# Shaping a nanobody against a Lysinibacillus DUF3908 protein

The target is a DUF3908 domain-containing protein from Lysinibacillus. Its site combines the N-terminal helix, the loop that follows it and a helix near the C-terminus.

Target sequence: MEYSNFKQSVYDGVLDNRGTLNRIIKYVDELLKEDIIAFYAKNLLNQNQTELFYFSSKGIYRVLVNGDSFICHFNNSEIVTKQIQIPQYSNEEHYLKVTFANGESIELNNVEDSNEDWQNEYSRFLKELYLVI

Starting nanobody: QVQLQESGGGLVQAGGSLRLSCAASGSTSSIYAVGWYRQAPGKEREQVAGIFNNGGTYYADSVKGRFTISRDNDTVYLQMNSLKPEDTAVYYCAAHEVSKSDPFKYTSYWGQGTQVTVSS

The predicted pose of the binder on its target:
Amino acid sequence: MEYSNFKQSVYDGVLDNRGTLNRIIKYVDELLKEDIIAFYAKNLLNQNQTELFYFSSKGIYRVLVNGDSFICHFNNSEIVTKQIQIPQYSNEEHYLKVTFANGESIELNNVEDSNEDWQNEYSRFLKELYLVI
Amino acid sequence: QVQLQESGGGLVQAGGSLRLSCAASGSTSSIYAVGWYRQAPGKEREQVAGIFNNGGTYYADSVKGRFTISRDNDTVYLQMNSLKPEDTAVYYCAAHEVSKSDPFKYTSYWGQGTQVTVSS
Repeated sequence: MEYSNFKQSVYDGVLDNRGTLNRIIKYVDELLKEDIIAFYAKNLLNQNQTELFYFSSKGIYRVLVNGDSFICHFNNSEIVTKQIQIPQYSNEEHYLKVTFANGESIELNNVEDSNEDWQNEYSRFLKELYLVI
Repeated sequence: QVQLQESGGGLVQAGGSLRLSCAASGSTSSIYAVGWYRQAPGKEREQVAGIFNNGGTYYADSVKGRFTISRDNDTVYLQMNSLKPEDTAVYYCAAHEVSKSDPFKYTSYWGQGTQVTVSS
């Protein structure tokens, strides 16, 4: 999932919560600059549930839209396990679980994280994310 | 396919008001967002307002409190109050269609534009 494509969609006014998403982009780009190894977003058209994941060399930033504000959570604990479930068909449930040394976990799902139309493309995003993190 | 027709532009004195209309026709059922954009000569096009299927709205800081976007069926309106000379531009509406394959592959339909001129 390309962060530049997400930013262009926000700029073009295609996504809801544009005001909040613009502020998140400004905050994260200043914070991380070029240090974004991977980007993942869930609930893009589901306002107040949109969550952005930035994988950096220093750890993982999770940014949750919260009305006209946002919550940024940073986890610098090491990844101890990663697991992906890959079913036969791309529109079936793919499940990525990442577990950290501090006991936190991230659970991503192409079916739950996207709308019905995007499940195939999200399965590709999960497989790509698994390889790089 | 979606066709958009803007109307309501014109010449107005500073402090005045205009109401722009964007009438959509064609296959509008997959449109999830409509925005108003403006472009002054020699400047980049900027979004001034947007409205989404969930009722959410967006306003640029330069127009917040003066402009109001609204929707009635297939027509989207931009009420522009307290107009300033810096609001002079061609105003465009655009309708955005959800991609069935990729969240970042959207289709946008643009109107022809309507001129707004605010004299001092």

All structures and outcomes here come from computational assessment of the interface, not from laboratory measurement. Numbering runs sequentially along each chain rather than following an antibody scheme. Every change is made in the binder, on the running best, which is initially the starting nanobody.

## Round 1

What happens with p.Ala33Arg in CDR1 and p.Phe52Ile in CDR2?

Result: The modelled interaction gets much weaker, and both changes are dropped. Binder Ala33 grazes target Gly13 and Val14, while binder Phe52 rests against target Leu15 and Asp16. The variant cannot be placed reliably. Arginine may crowd this loop, but either change could be responsible.

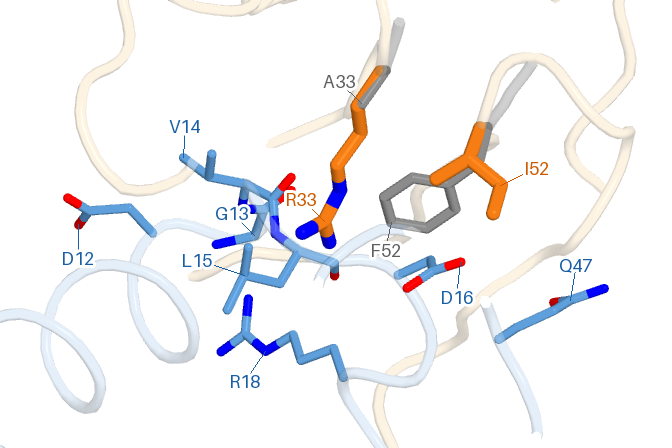
Changes p.Ala33Arg and p.Phe52Ile are overlaid on the earlier complex near target Gly13 to Asp16, with old side chains gray, new ones orange and target residues blue. Each close-up shows one of several predicted models, with close polar atoms joined by dashes; the text counts only contacts that most of the models share.

## Round 2

How does p.Phe52Arg fare alone?

Result: It greatly weakens the modelled interaction and is discarded. Arginine could in principle pair with target Asp16, which the binder's phenylalanine touches, but no dependable complex emerges. A nearby opposite charge is evidently not enough here.

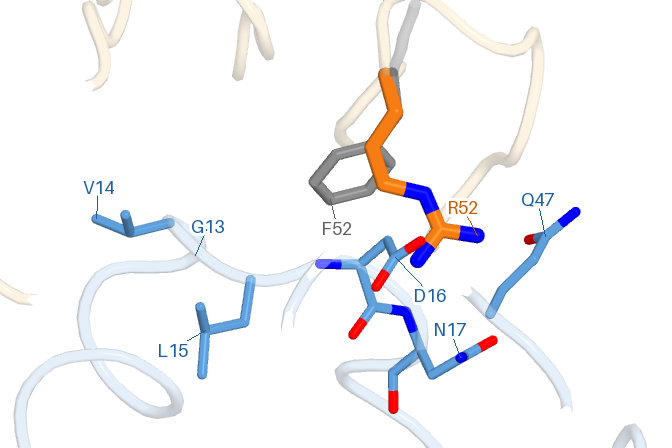
Change p.Phe52Arg is overlaid on the earlier complex beside target Leu15 and Asp16.

## Round 3

What do p.Lys100Val and p.Ser101Leu do in CDR3?

Result: The modelled interaction is about the same, so the running best stands. Binder Lys100 lies against target Asp117, which valine only brushes. Leucine, like the serine it replaces, hardly reaches the target's C-terminal helix. These hydrophobic side chains probably find little surface to bury.

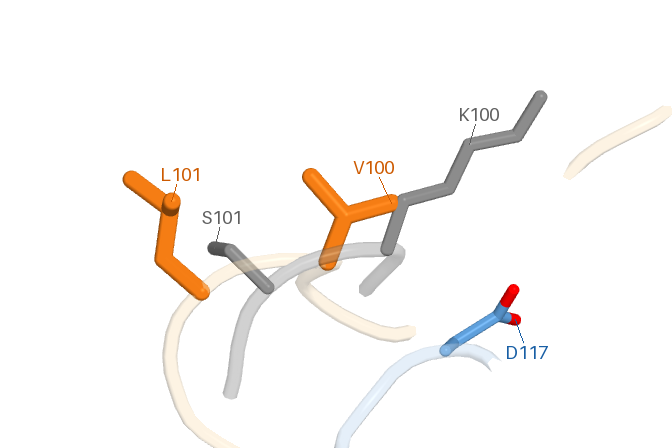
Changes p.Lys100Val and p.Ser101Leu appear with target Asp117.

## Round 4

How does CDR3 respond to p.Lys100Gln with p.Phe104His?

Result: The modelled interaction gets weaker, and neither is kept. Binder Gln100 preserves the contact with target Asp117. Binder Phe104 sits among target Met1, Asn5, Phe6 and Leu44. Histidine gains target Phe125 and a hydrogen bond to the Glu2 backbone, but loses Phe6 and Leu44. That lost hydrophobic packing is a plausible cost, though the changes are not separated.

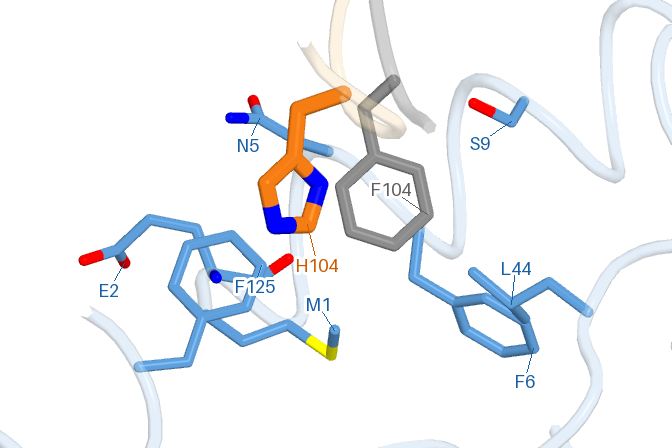
Change p.Phe104His is shown among target Met1, Glu2, Asn5, Phe6, Leu44 and Phe125.

## Round 5

What follows from p.Tyr58Arg in CDR2 and p.His96Arg in CDR3?

Result: A far weaker modelled interaction rules out the pair. Binder Tyr58 lies against target Arg18 and Gly19, and binder His96 against target Val14. The variant has no trustworthy placement, so repulsion between binder Arg58 and target Arg18 is only a possible explanation.

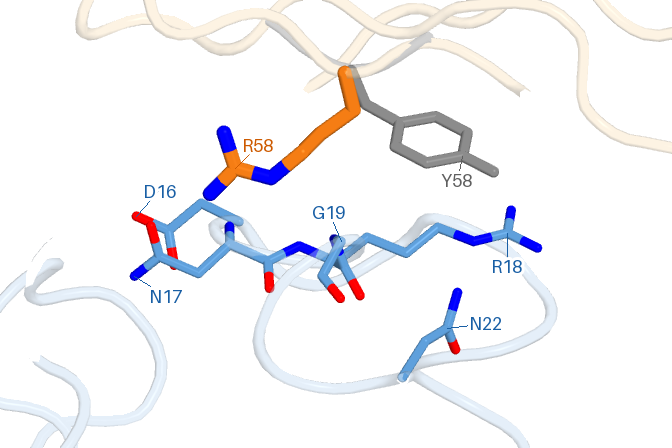
Change p.Tyr58Arg is overlaid on the earlier complex near target Arg18 and Gly19.

## Round 6

What is the effect of p.His96Phe?

Result: The modelled interaction weakens, and histidine stays. Phenylalanine might seem suited to target Val14, the histidine's hydrophobic neighbour, but the variant's position is too uncertain for contacts to explain the loss.

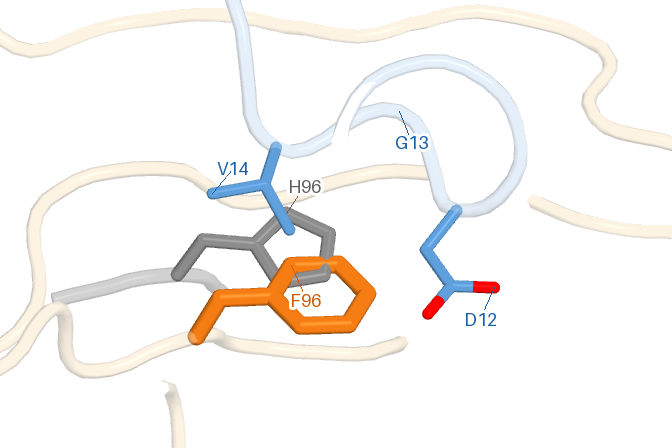
Change p.His96Phe appears beside target Asp12, Gly13 and Val14.

## Round 7

How does p.Asp102His in CDR3 fare?

Result: The modelled interaction gets stronger, and this variant becomes the running best. Binder Asp102 holds a negative charge close to target Glu121. Histidine keeps that contact and also reaches target Phe125. Relief of repulsion and added ring packing probably outweigh the contacts lost elsewhere with target Asp117 and Leu44.

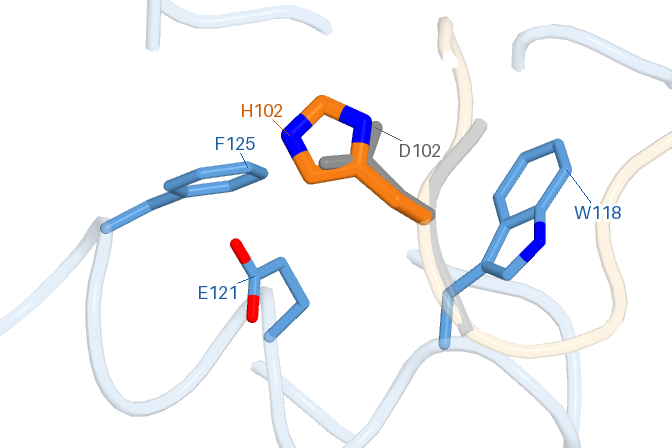
Change p.Asp102His is shown with target Trp118, Glu121 and Phe125.

## Round 8

With binder His102 in place, what does p.Phe52Arg do?

Result: Again the modelled interaction is much weaker, and the change is dropped. The phenylalanine's packing against target Leu15 and Asp16 gives way to no reliable arrangement. The change in CDR3 does not make this arginine acceptable.

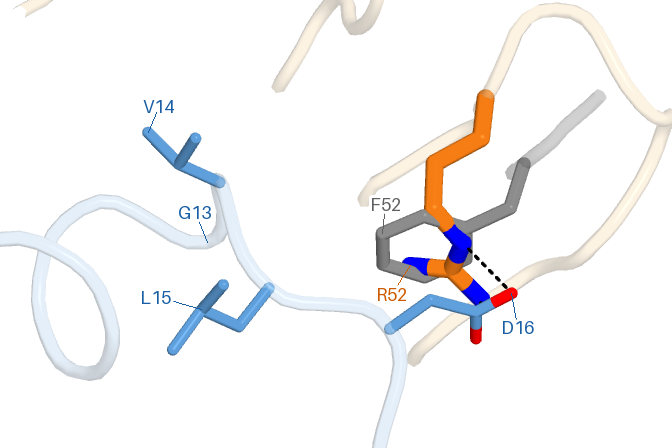
Change p.Phe52Arg appears beside target Gly13 to Asp16.

## Round 9

What happens when p.Tyr32Asn in CDR1 accompanies p.Phe52Arg?

Result: The modelled interaction becomes much stronger, and both changes join the running best. Binder Arg52 keeps the phenylalanine's contacts with target Leu15 and Asp16, forms a salt bridge with Asp16, and hydrogen-bonds to the backbone of Gly13, Val14 and Leu15. Binder Tyr32 leans on target Leu45, whereas asparagine only skims target Gly13 and Val14. In the framework, binder Tyr37 switches its hydrogen bond from the backbone to the side chain of target Asp12, and binder Gln47 engages target Tyr11.

Comparison with round 8 shows that the arginine needs the accompanying change. Perhaps removing the bulky tyrosine lets the binder settle differently against the loop. What asparagine does alone is untested.

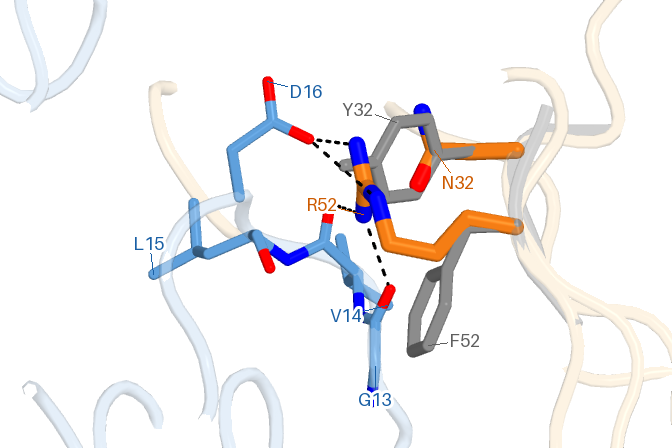
Changes p.Phe52Arg and p.Tyr32Asn are shown near target Gly13 to Asp16, with the old binder overlaid on the new complex.

## Round 10

What does p.Phe104Ile do?

Result: It weakens the modelled interaction and is not kept. Binder Phe104 now spans target Met1, Asn5, Phe6, Leu15 and Leu44, of which isoleucine reaches only Asn5 and Phe6. Hydrophobicity alone seems insufficient without the reach of a broad ring.

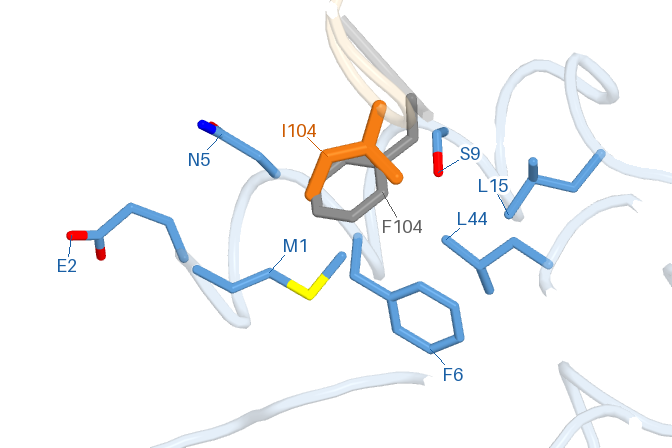
Change p.Phe104Ile appears among target Met1, Asn5, Phe6, Leu15 and Leu44.

## Round 11

How do p.Asn54Gln in CDR2 and p.Tyr106Asp in CDR3 fare?

Result: The modelled interaction gets weaker, leaving the running best unchanged. Binder Asn54 hydrogen-bonds to target Asp16, while glutamine finds no lasting partner. Binder Tyr106 lies along target Gln8, Ser9, Asp12 and Val14, hydrogen-bonding to Asp12 and the Gln8 backbone. Aspartate bonds to target Ser9 instead and brings a like charge near Asp12. Lost contacts and repulsion may both contribute.

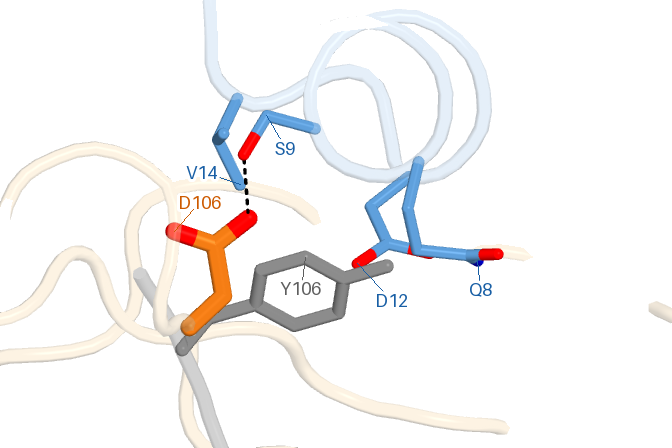
Change p.Tyr106Asp is shown with target Gln8, Ser9, Asp12 and Val14.

## Round 12

What comes of p.Val98Pro and p.Ser101Thr in CDR3?

Result: Together they strengthen the modelled interaction and are carried forward. Before and after, binder position 98 only grazes target Val14, and position 101 only grazes target Asp117, Trp118 and Glu121. Elsewhere, binder Ala33 gains contact with target Gly13, while binder Arg52 loses target Leu15. The contacts do not explain the gain, though proline may stiffen CDR3 in a useful shape.

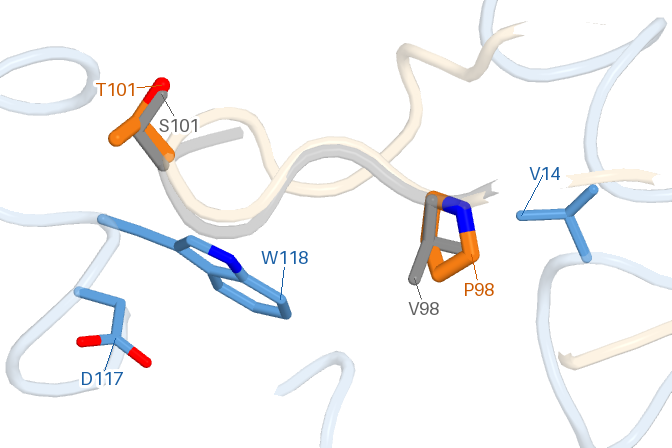
Changes p.Val98Pro and p.Ser101Thr appear with target Val14, Asp117 and Trp118.

## Round 13

What happens with p.Asn54Lys and p.Phe104Trp?

Result: The modelled interaction holds about level, and neither is adopted. Binder Trp104 gives up target Met1 but adds Phe39, Ala41, Leu44 and Phe125, along with hydrogen bonds to Glu2. Binder Lys54 loses the asparagine's bond to target Asp16. A gain may offset a loss, or both changes may matter little.

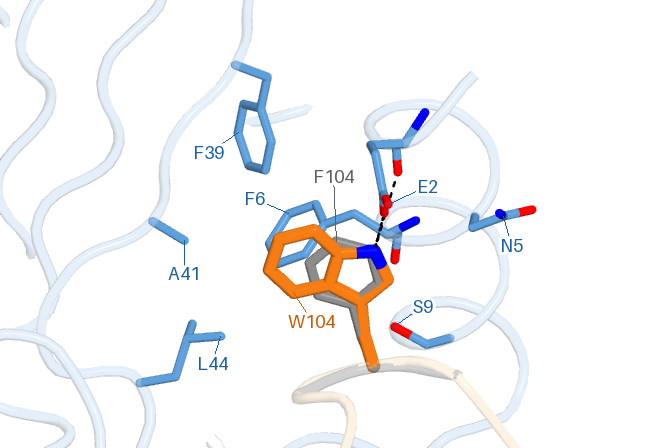
Change p.Phe104Trp is shown among target Glu2, Phe6, Phe39, Ala41 and Leu44.

## Round 14

What do p.His96Phe and p.Thr101Ser do together?

Result: There is little difference in the modelled interaction, so the running best stays. Binder Phe96 touches target Asp12 and Val14 just as histidine does, and binder Ser101 is as peripheral as threonine. Phenylalanine seems better tolerated than in round 6, perhaps because the surrounding interface has shifted.

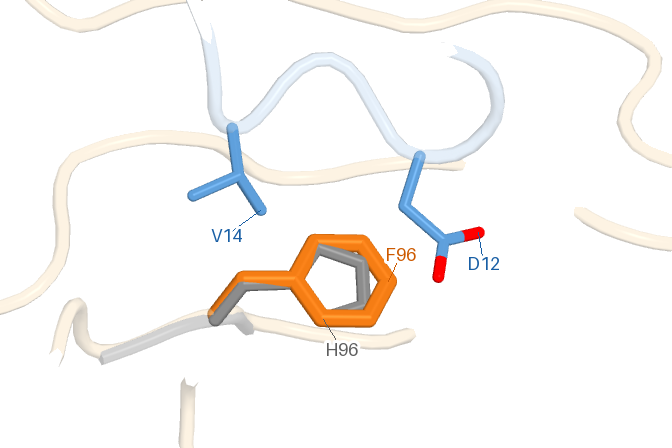
Change p.His96Phe appears beside target Asp12 and Val14.

## Round 15

How does CDR2 respond to p.Arg52Tyr and p.Tyr58Val?

Result: The modelled interaction weakens, and both are dropped. Binder Tyr52 touches target Gly13 but lacks the arginine's backbone hydrogen bonds and salt bridge to target Asp16. Binder Val58 loses the tyrosine's contact with target Arg18, probably because it is too short. Either loss could loosen the hold on this region.

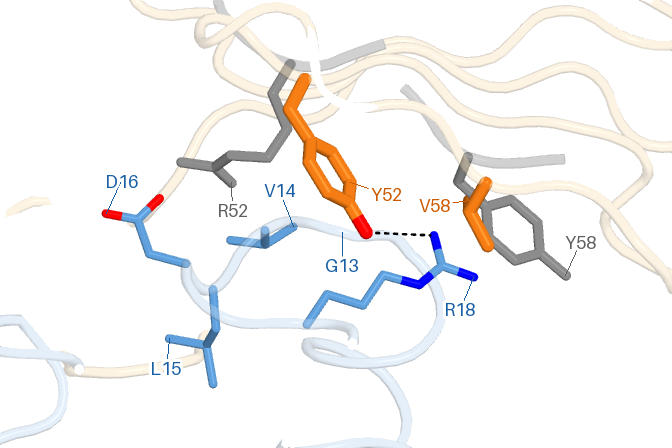
Changes p.Arg52Tyr and p.Tyr58Val are shown with target Gly13 to Asp16 and Arg18.

## Round 16

What is the effect of p.Lys100Asn with p.Tyr106Ile?

Result: The modelled interaction gets much weaker, and the pair is discarded. Binder position 100 stays at the fringe, near target Asp117 and Trp118. Binder Ile106 still touches target Asp12 and Val14, but loses Gln8, Ser9 and the tyrosine's hydrogen bonds. This makes position 106 the likelier cause, although it is not isolated and binder Asn54 also loses its bond to target Asp16.

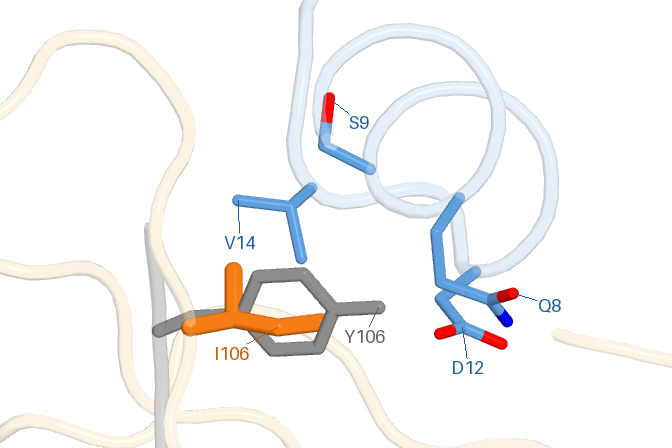
Change p.Tyr106Ile appears with target Gln8, Ser9, Asp12 and Val14.

## Round 17

How do p.Ala33Ile and p.Tyr106Trp fare?

Result: They leave the modelled interaction far weaker, and neither is kept. Binder Ala33 sits against target Gly13, and binder Tyr106 bonds to target Gln8 and Asp12. Larger side chains may not fit at either place, but the variant cannot be positioned well enough to tell.

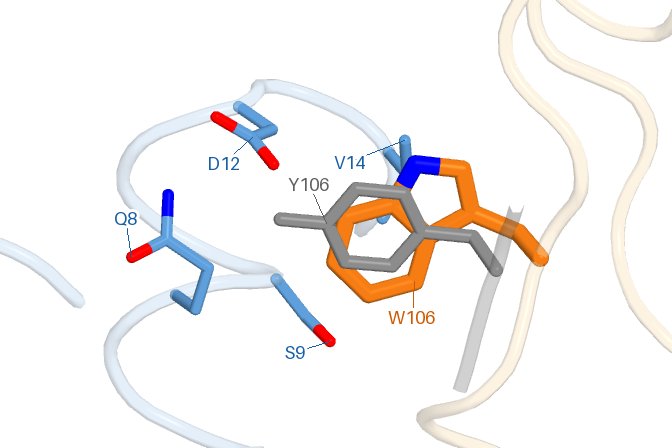
Change p.Tyr106Trp is shown near target Gln8, Ser9, Asp12 and Val14.

## What this target wants from a binder

The best design overall comes from round 12. It carries p.Tyr32Asn, p.Phe52Arg, p.Val98Pro, p.Ser101Thr and p.Asp102His. Its interface is confidently predicted, and its modelled interaction is much stronger than the starting nanobody's.

Final sequence: QVQLQESGGGLVQAGGSLRLSCAASGSTSSINAVGWYRQAPGKEREQVAGIRNNGGTYYADSVKGRFTISRDNDTVYLQMNSLKPEDTAVYYCAAHEPSKTHPFKYTSYWGQGTQVTVSS

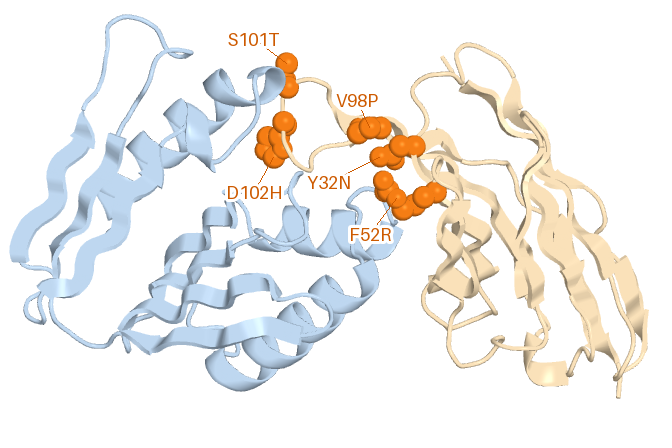
The whole final complex shows the target in pale blue and the binder in pale orange, with side chains that differ from the start as orange spheres.

At the target's Gly13 to Asp16 loop, the predictions favor hydrogen-bond donors and a positive charge. Binder Arg52 supplies both, but helps only alongside Asn32, which bonds to the target's Val14 backbone in the final model. Binder Asn54 and Tyr58 add contacts with target Asp16 and Arg18, while the binder's framework Tyr37 and Gln47 engage target Asp12, Tyr11 and Arg18.

Along the N-terminal helix, the predictions favor aromatic rings. Binder position 106 does best with tyrosine, which combines packing with hydrogen bonds. Position 104 suits a large hydrophobic ring, phenylalanine or possibly tryptophan. At the C-terminal helix, they favor histidine over aspartate at binder position 102, facing target Glu121, while binder Pro103 rests against target Trp118, Tyr122 and Phe125. Binder Pro98 and Thr101 help as a pair despite little direct contact.

The predictions argue against smaller side chains at binder position 104 and against replacing Tyr106. From paired changes only, they also caution against bulk at binder position 33, an acid facing target Asp12 and a positive charge facing target Arg18.